Q: The target is a VapC family toxin of a type II toxin-antitoxin system from Actinomycetes: MTSAFEPAHRWYLDTSAALKLFADEAESDALEQAILESSPQIFSSTLLETELRRVAVRHPEIAQSEISDFLQSIELVTLTQAAFRLAGQLPGATLRSLDALHLTAALLGGASAIVTYDRRLQAAARNMGLTALAPGQTQLP

The starting binder is a nanobody, numbered sequentially along its chain: QVQLVESGGGLVQVGGSLRLSCVVSGSISNPLIMGWYRQAPGKRREMVADILRGRYAKYAGSVKGRFTISRDNAKKTSYLQMNNVKPEDTGVYYCRLNNKGEYWGQGTQVTVSS

Structure prediction before any mutation:
Amino acid sequence: MTSAFEPAHRWYLDTSAALKLFADEAESDALEQAILESSPQIFSSTLLETELRRVAVRHPEIAQSEISDFLQSIELVTLTQAAFRLAGQLPGATLRSLDALHLTAALLGGASAIVTYDRRLQAAARNMGLTALAPGQTQLP
Amino acid sequence: QVQLVESGGGLVQVGGSLRLSCVVSGSISNPLIMGWYRQAPGKRREMVADILRGRYAKYAGSVKGRFTISRDNAKKTSYLQMNNVKPEDTGVYYCRLNNKGEYWGQGTQVTVSS
């Protein structure tokens, strides 16, 4: 029996996590397996759209149409002026602006976990009491 | 808006094979997860198989090794290949989509006869 049937189980994906769904890496396998096992609602924000489309500009092997198809498969929340204000006030002197926006979008969107392979964002999320997931990420010794 | 149309159900003999198809149409792009559920008479609807984007699949223990789920993202179609069917596989098979809403098909009857 799985948490797959709990409607409030929501995972926010940042760009590092979303990119794993386009790659064929060990972390990609682990992320897909975790998604199938947990069956969460996957969401992100309009920031993800910009970031993914910029990646495709730099990496032509990724088609813009693939990004459009992916984004249409998940929920995207809009970053409001209030979200920008809250993100700018988040604690943590080393938290970069884009990471703060992702974390804020996750919190305001009711995420039960943020999925990110960025260790700084993982730490920031945990300091705010939000579960951070990076299936398959190599643990540091 | 979003329609799921199952096909391929019918009568099949024990040990036989059957292939179910589900075509997604309407205002939804490639769903993140496509799946098949089934409901036997007098039983709860149960998961049979789920597949994410076309690579990784999860199966109910009772069908593992006998059933294979696949999907063709260009055609927005999922397939359930049912091999070596057993009487307990009898039921109504439903196509399911998840993420950006939960959607169900109308179901297709599979009847396994001896």
């Amino acid at each position: 029996m799985t948490s797959a049937f709990e409607p409030a189980h929501r995972w926010y994906l940042d760009t590092s996590a979303a990119l794993k769904l386009f790659a064929d890496e060990a972390e990609s396998d682990a992320l897909e397996q975790a998604i199938l096992e947990s069956s969460p609602q996957i969401f992100s924000s309009t920031l993800l759209e910009t970031e993914l489309r910029r990646v495709a500009v730099r990496h032509p092997e990724i088609a813009q149409s693939e990004i459009s198809d992916f984004l249409q498969s998940i929920e995207l929340v809009t970053l409001t002026q209030a979200a920008f204000r809250l993100a700018g006030q988040l604690p943590g002197a080393t938290l970069r602006s884009l990471d703060a926006l992702h974390l804020t979008a996750a919190l305001l969107g009711g995420a039960s976990a943020i999925v990110t392979y960025d260790r700084r964002l993982q730490a920031a999320a945990r300091n705010m009491g939000l579960t951070a997931l990076a299936p398959g990420q190599t643990q540091l010794p | 808006q979003v329609q799921l149309v199952e096909s391929g159900g019918g009568l099949v003999q024990v040990g036989g094979s059957l292939r179910l198809s589900c075509v997604v149409s309407g205002s939804i792009s490639n769903p993140l997860i496509m799946g098949w559920y089934r409901q036997a008479p007098g039983k709860r609807r149960e998961m049979v198989a789920d597949i994410l984007r076309g690579r990784y699949a999860k199966y109910a223990g009772s069908v593992k090794g006998r059933f294979t789920i696949s999907r063709d993202n260009a055609k927005k179609t999922s397939y359930l290949q049912m091999n070596n069917v057993k009487p307990e596989d009898t039921g109504v098979y439903y196509c399911r989509l998840n993420n950006k809403g939960e959607y169900w098909g109308q179901g297709t009857q599979v009847t396994v006869s001896s």

How does it sit?

A: All structures and outcomes here are computed predictions, untested by experiment. In the binder's CDR1, S29 hydrogen-bonds to target D69 and Q72, L32 rests on target I42, and I33 on target L36. In CDR2, L52 lies against the target helix bearing E32, I35 and L36, R55 forms salt bridges with target D24 and D29, and Y56 hydrogen-bonds to that same D29. In CDR3, K100 bonds to the target's Q72 backbone and leans on its I74. This design is our first reference.

Q: How would A57I+K100R change the binder's engagement with the target?

A: It weakens predicted engagement. Position 57 in CDR2 only grazes target L36 with either side chain. R100 rests on target E75, giving up lysine's contacts with Q72 and I74. This step cannot separate the two effects, and the reference stays.

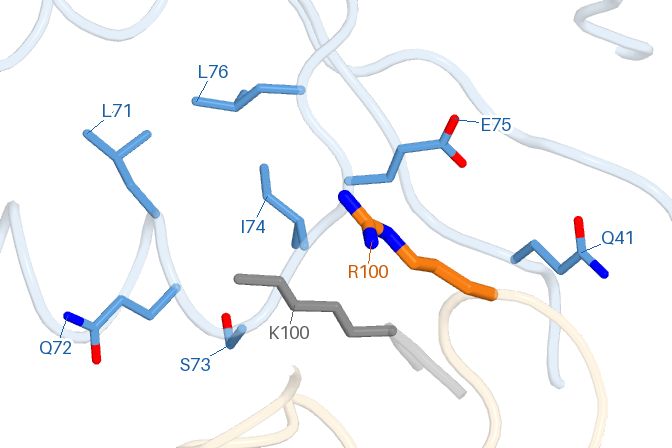
K100R near target Q72, I74 and E75, with the old side chain gray, the new one orange and target residues blue. Each close-up shows one of several predicted models, with close polar atoms joined by dashes; the text counts only contacts that most of the models share.

Q: I can only afford variants that improve binding. Does L52W qualify?

A: It doesn't; predicted binding falls sharply. Leucine fits against target E32, I35 and L36, whereas tryptophan yields no reliable placement. The large ring probably lacks room there.

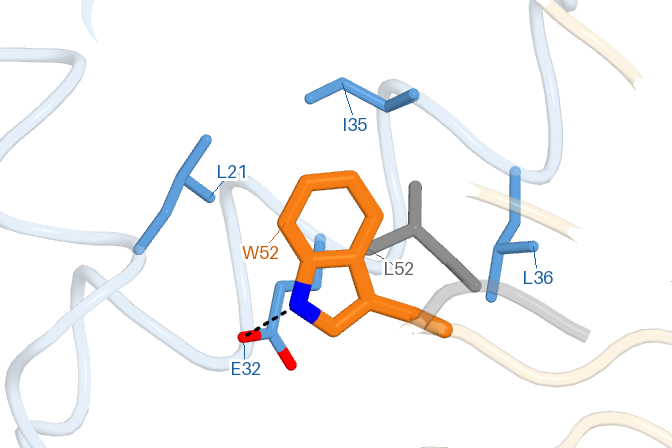
L52W beside target L21, E32, I35 and L36.

Q: How does N30S+K100S look for binding?

A: Unremarkable, with modelled binding about unchanged, so neither is kept. Position 30 in CDR1 skims target D69 and S73 either way. S100 loses lysine's hydrogen bond and packing, and binder L52 slips off target I35. Lysine's contacts seem dispensable here.

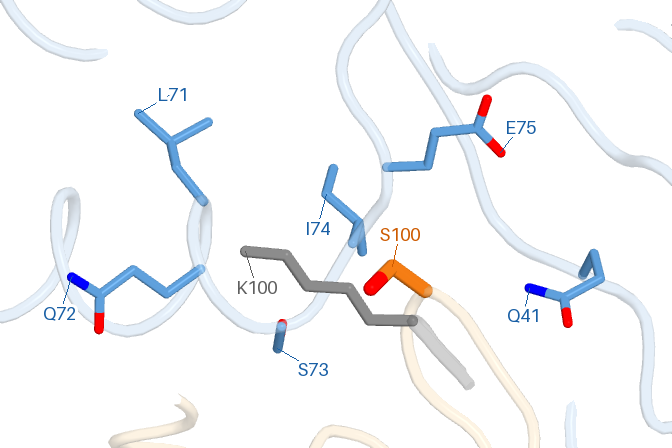
K100S near target Q72, I74 and E75.

Q: Does L32V improve complementarity at the interface?

A: No, predicted binding is far worse. Leucine reaches I42 on a target strand, but with valine the binder finds no convincing pose. The shorter side chain may fail to reach this hydrophobic spot.

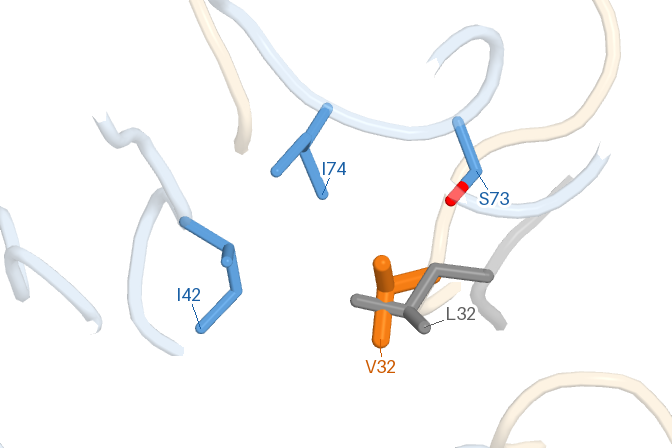
L32V beside target I42, S73 and I74.

Q: Is K100R alone expected to be affinity-enhancing or affinity-reducing?

A: Expected to be neither, so lysine stays. Arginine trades the bond to target Q72 for packing on E75, and binder L32 gains target F70. This suggests the first step's loss involves A57I, alone or in combination.

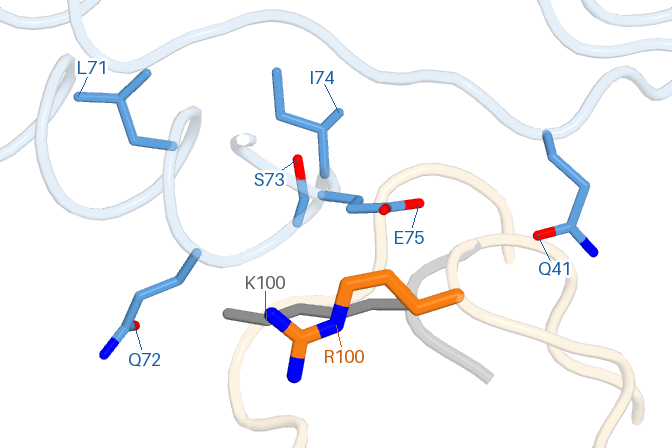
K100R alongside target Q72, I74 and E75.

Q: What would P31S do to engagement?

A: Predicted engagement is essentially unchanged, and the reference stands. Proline and serine both just brush target S73 from CDR1. Binder S29 loses its bond to target Q72, at little apparent cost.

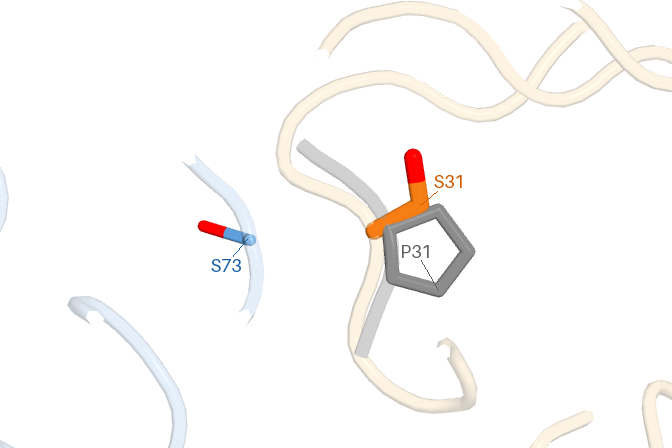
P31S next to target S73.

Q: Does R53I+R55K earn a place in my budget?

A: It doesn't; computed binding goes down. I53 in CDR2 packs on target D69 and F70, improving on arginine's glancing contacts, but K55 loses both salt bridges. The pose shifts, binder S29 loses its hydrogen bonds, and binder D50 approaches the like-charged target E32. Poorer charge pairing may contribute, though neither substitution is isolated.

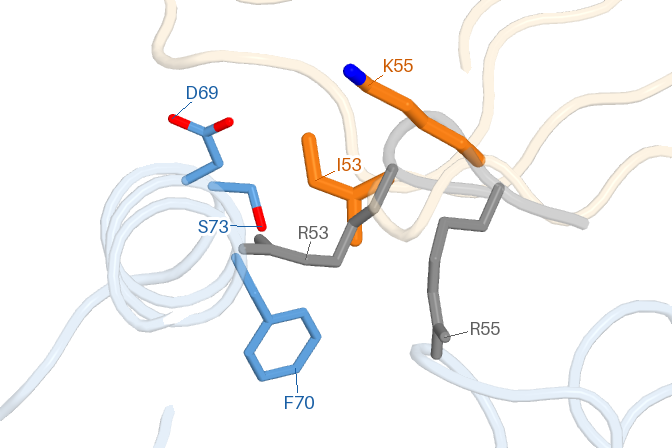
R53I+R55K near target D69, F70 and S73, with the old binder laid onto the new pose.

Q: How does L32F+Y56K look?

A: Predicted binding is about level, so the pair is dropped. F32 extends beyond target I42 to L21, I35, F70, S73 and I74, and K56 replaces the hydrogen bond to target D29 with a salt bridge. However, the pose moves and binder R55 loses its salt bridges, so gains and losses may cancel.

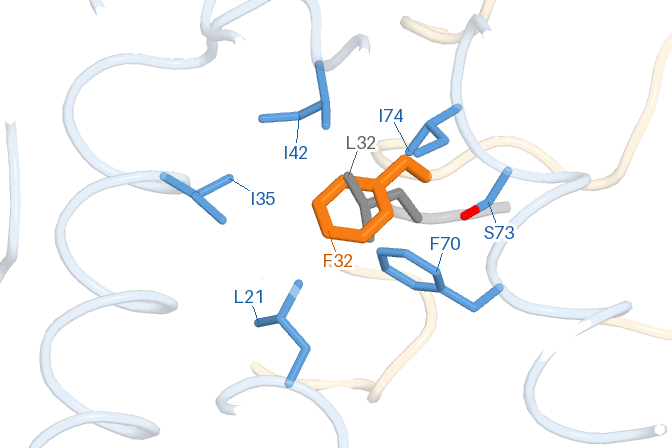
L32F among target L21, I35, I42, F70, S73 and I74.

Q: Does N99R make for a better fit?

A: No, predicted binding worsens. This CDR3 asparagine lies lightly against target S73 and I74, and arginine gives no dependable pose. Its length or charge may be unwelcome, but the contacts cannot tell us.

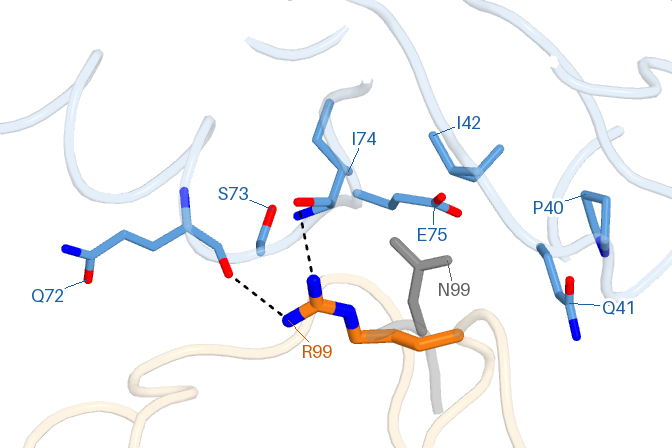
N99R near target I42, S73 and I74.

Q: Should L52I+Y56T raise or lower affinity?

A: It is expected to raise it, and becomes the reference. I52 keeps leucine's contacts with target E32, I35 and L36. T56 leaves target D29, hydrogen-bonds to E32 through both backbone and side chain, and packs on L36. Threonine's hydroxyl and methyl plausibly suit this mixed acidic and hydrophobic surface, though the credit belongs to the pair.

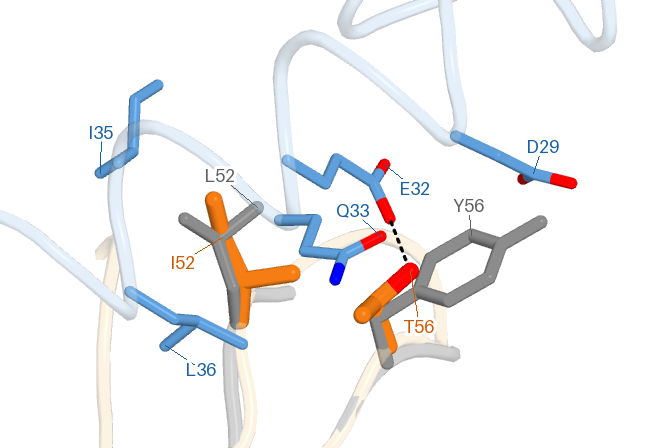
L52I+Y56T against target D29, E32, I35 and L36.

Q: How would K100R change engagement on this reference?

A: It leaves modelled engagement about the same and is not kept. Arginine adds target E75 to lysine's contact with I74, and binder E102 meets target F5, without evident benefit.

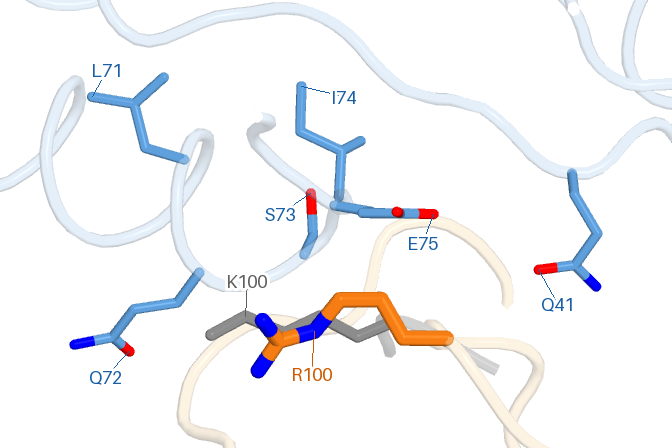
K100R by target I74 and E75.

Q: Is I52S worth paying for?

A: No, predicted binding drops. Serine gains a hydrogen bond to target E32 but loses I35. Binder R55 also lets go of target D24, and binder T56 loosens its hold on target E32. Taken with the tryptophan result, this suggests a preference for a medium aliphatic side chain.

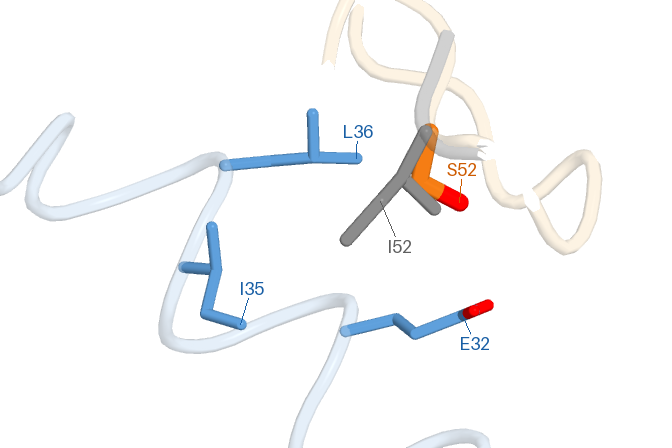
I52S facing target E32, I35 and L36.

Q: How does I33V look for binding?

A: Promising: predicted binding improves, making this the reference. Valine still packs on target L36. Binder R55 gains a salt bridge to target E32, and binder N99 bonds to the backbone of target P40 and I42, while binder L32 leaves target I42 and T56 loses its backbone bond. One carbon fewer may let CDR3 settle closer.

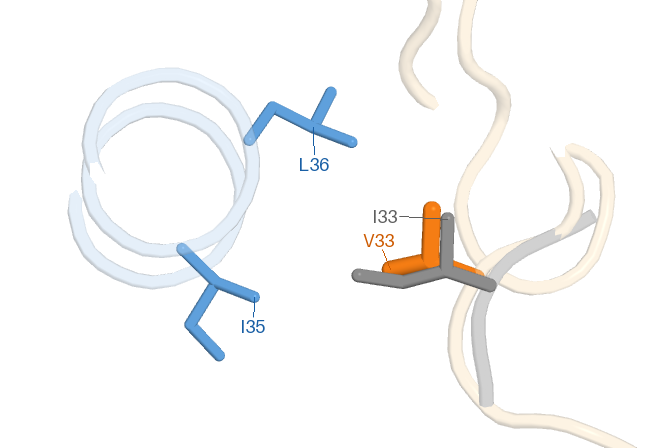
I33V beside target I35 and L36.

Q: Does K100R improve complementarity with V33 in place?

A: No, computed binding worsens. Arginine keeps the bond to the target's Q72 backbone and adds one to I74, but loses packing on S73 and E75. Binder N99 also loses its bond to target P40. The more closely seated loop may tolerate arginine less well.

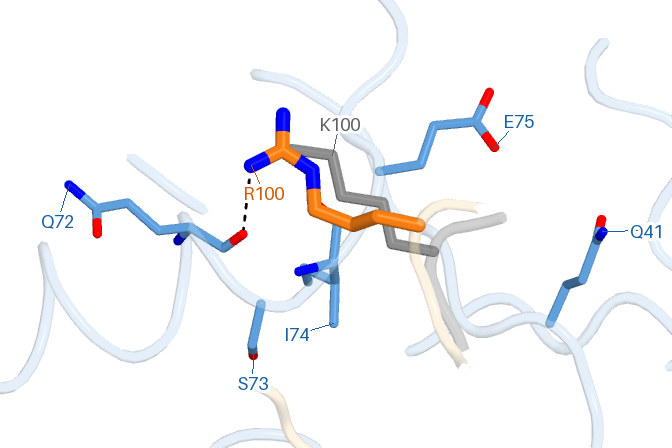
K100R against target Q72, S73, I74 and E75.

Q: Is N30S expected to enhance or reduce affinity?

A: Expected to reduce it. Serine packs on target D69, which asparagine only grazes, yet binder N99 loses its hold on target P40 and I42. The cost seems indirect, and the local contacts don't explain it.

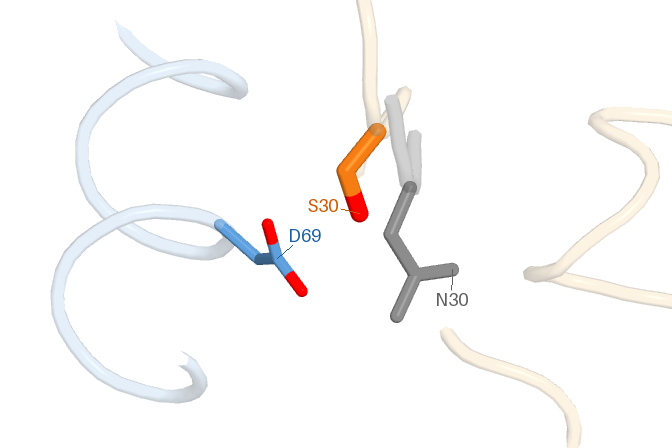
N30S next to target D69.

Q: How would N30S+K100R affect engagement?

A: It weakens predicted engagement, as each does alone on this reference. S30 again meets target D69, while R100 merely skims lysine's former partners. Binder N99 swaps its bond to target P40 for one to S73, binder V33 leaves target L36, and binder G101 loses its bond to target Q41.

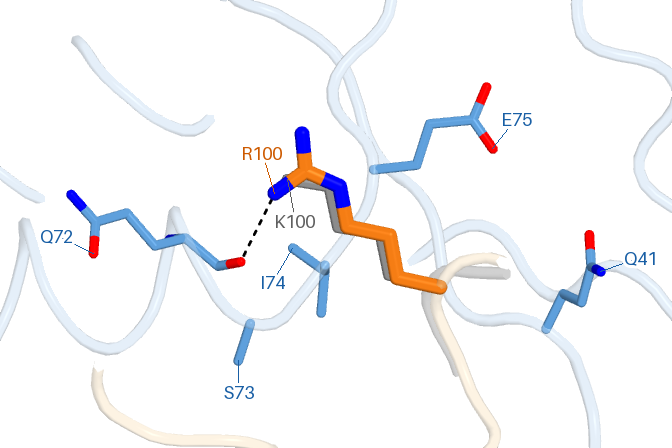
K100R near target Q41, Q72, S73, I74 and E75.

Q: Which design comes out best?

A: The one carrying I33V+L52I+Y56T, with far better predicted binding than the start and a moderately confident interface: QVQLVESGGGLVQVGGSLRLSCVVSGSISNPLVMGWYRQAPGKRREMVADIIRGRTAKYAGSVKGRFTISRDNAKKTSYLQMNNVKPEDTGVYYCRLNNKGEYWGQGTQVTVSS

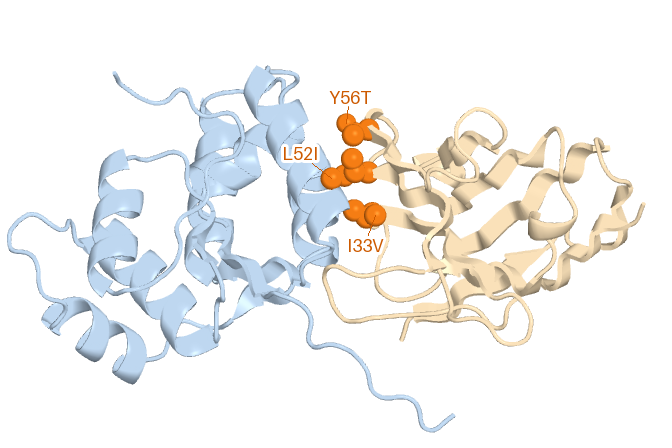
The whole final complex, with the target pale blue, the binder pale orange and side chains that differ from the start as orange spheres.

Q: So what does this target want from a binder?

A: The predictions favor modest aliphatic side chains against the target's I35 and L36: valine at binder position 33 and isoleucine at 52. Beside them, the target's acidic D24 and E32 suit the binder's R55, with T56 as a small hydrogen-bonding partner for E32. Binder S29 supplies a hydroxyl for target D69 and Q72.

In CDR3, they favor keeping N98, N99, K100 and G101, which hydrogen-bond along target S39 to I42 and to the Q72 backbone. Binder L32 and N30 are also worth retaining, despite little direct contact in the final model.

They argue against tryptophan or serine at binder position 52, valine at 32 and arginine at 99, and, in the final design, serine at 30 or arginine at 100. An added contact offers little when it unsettles the contacts around it.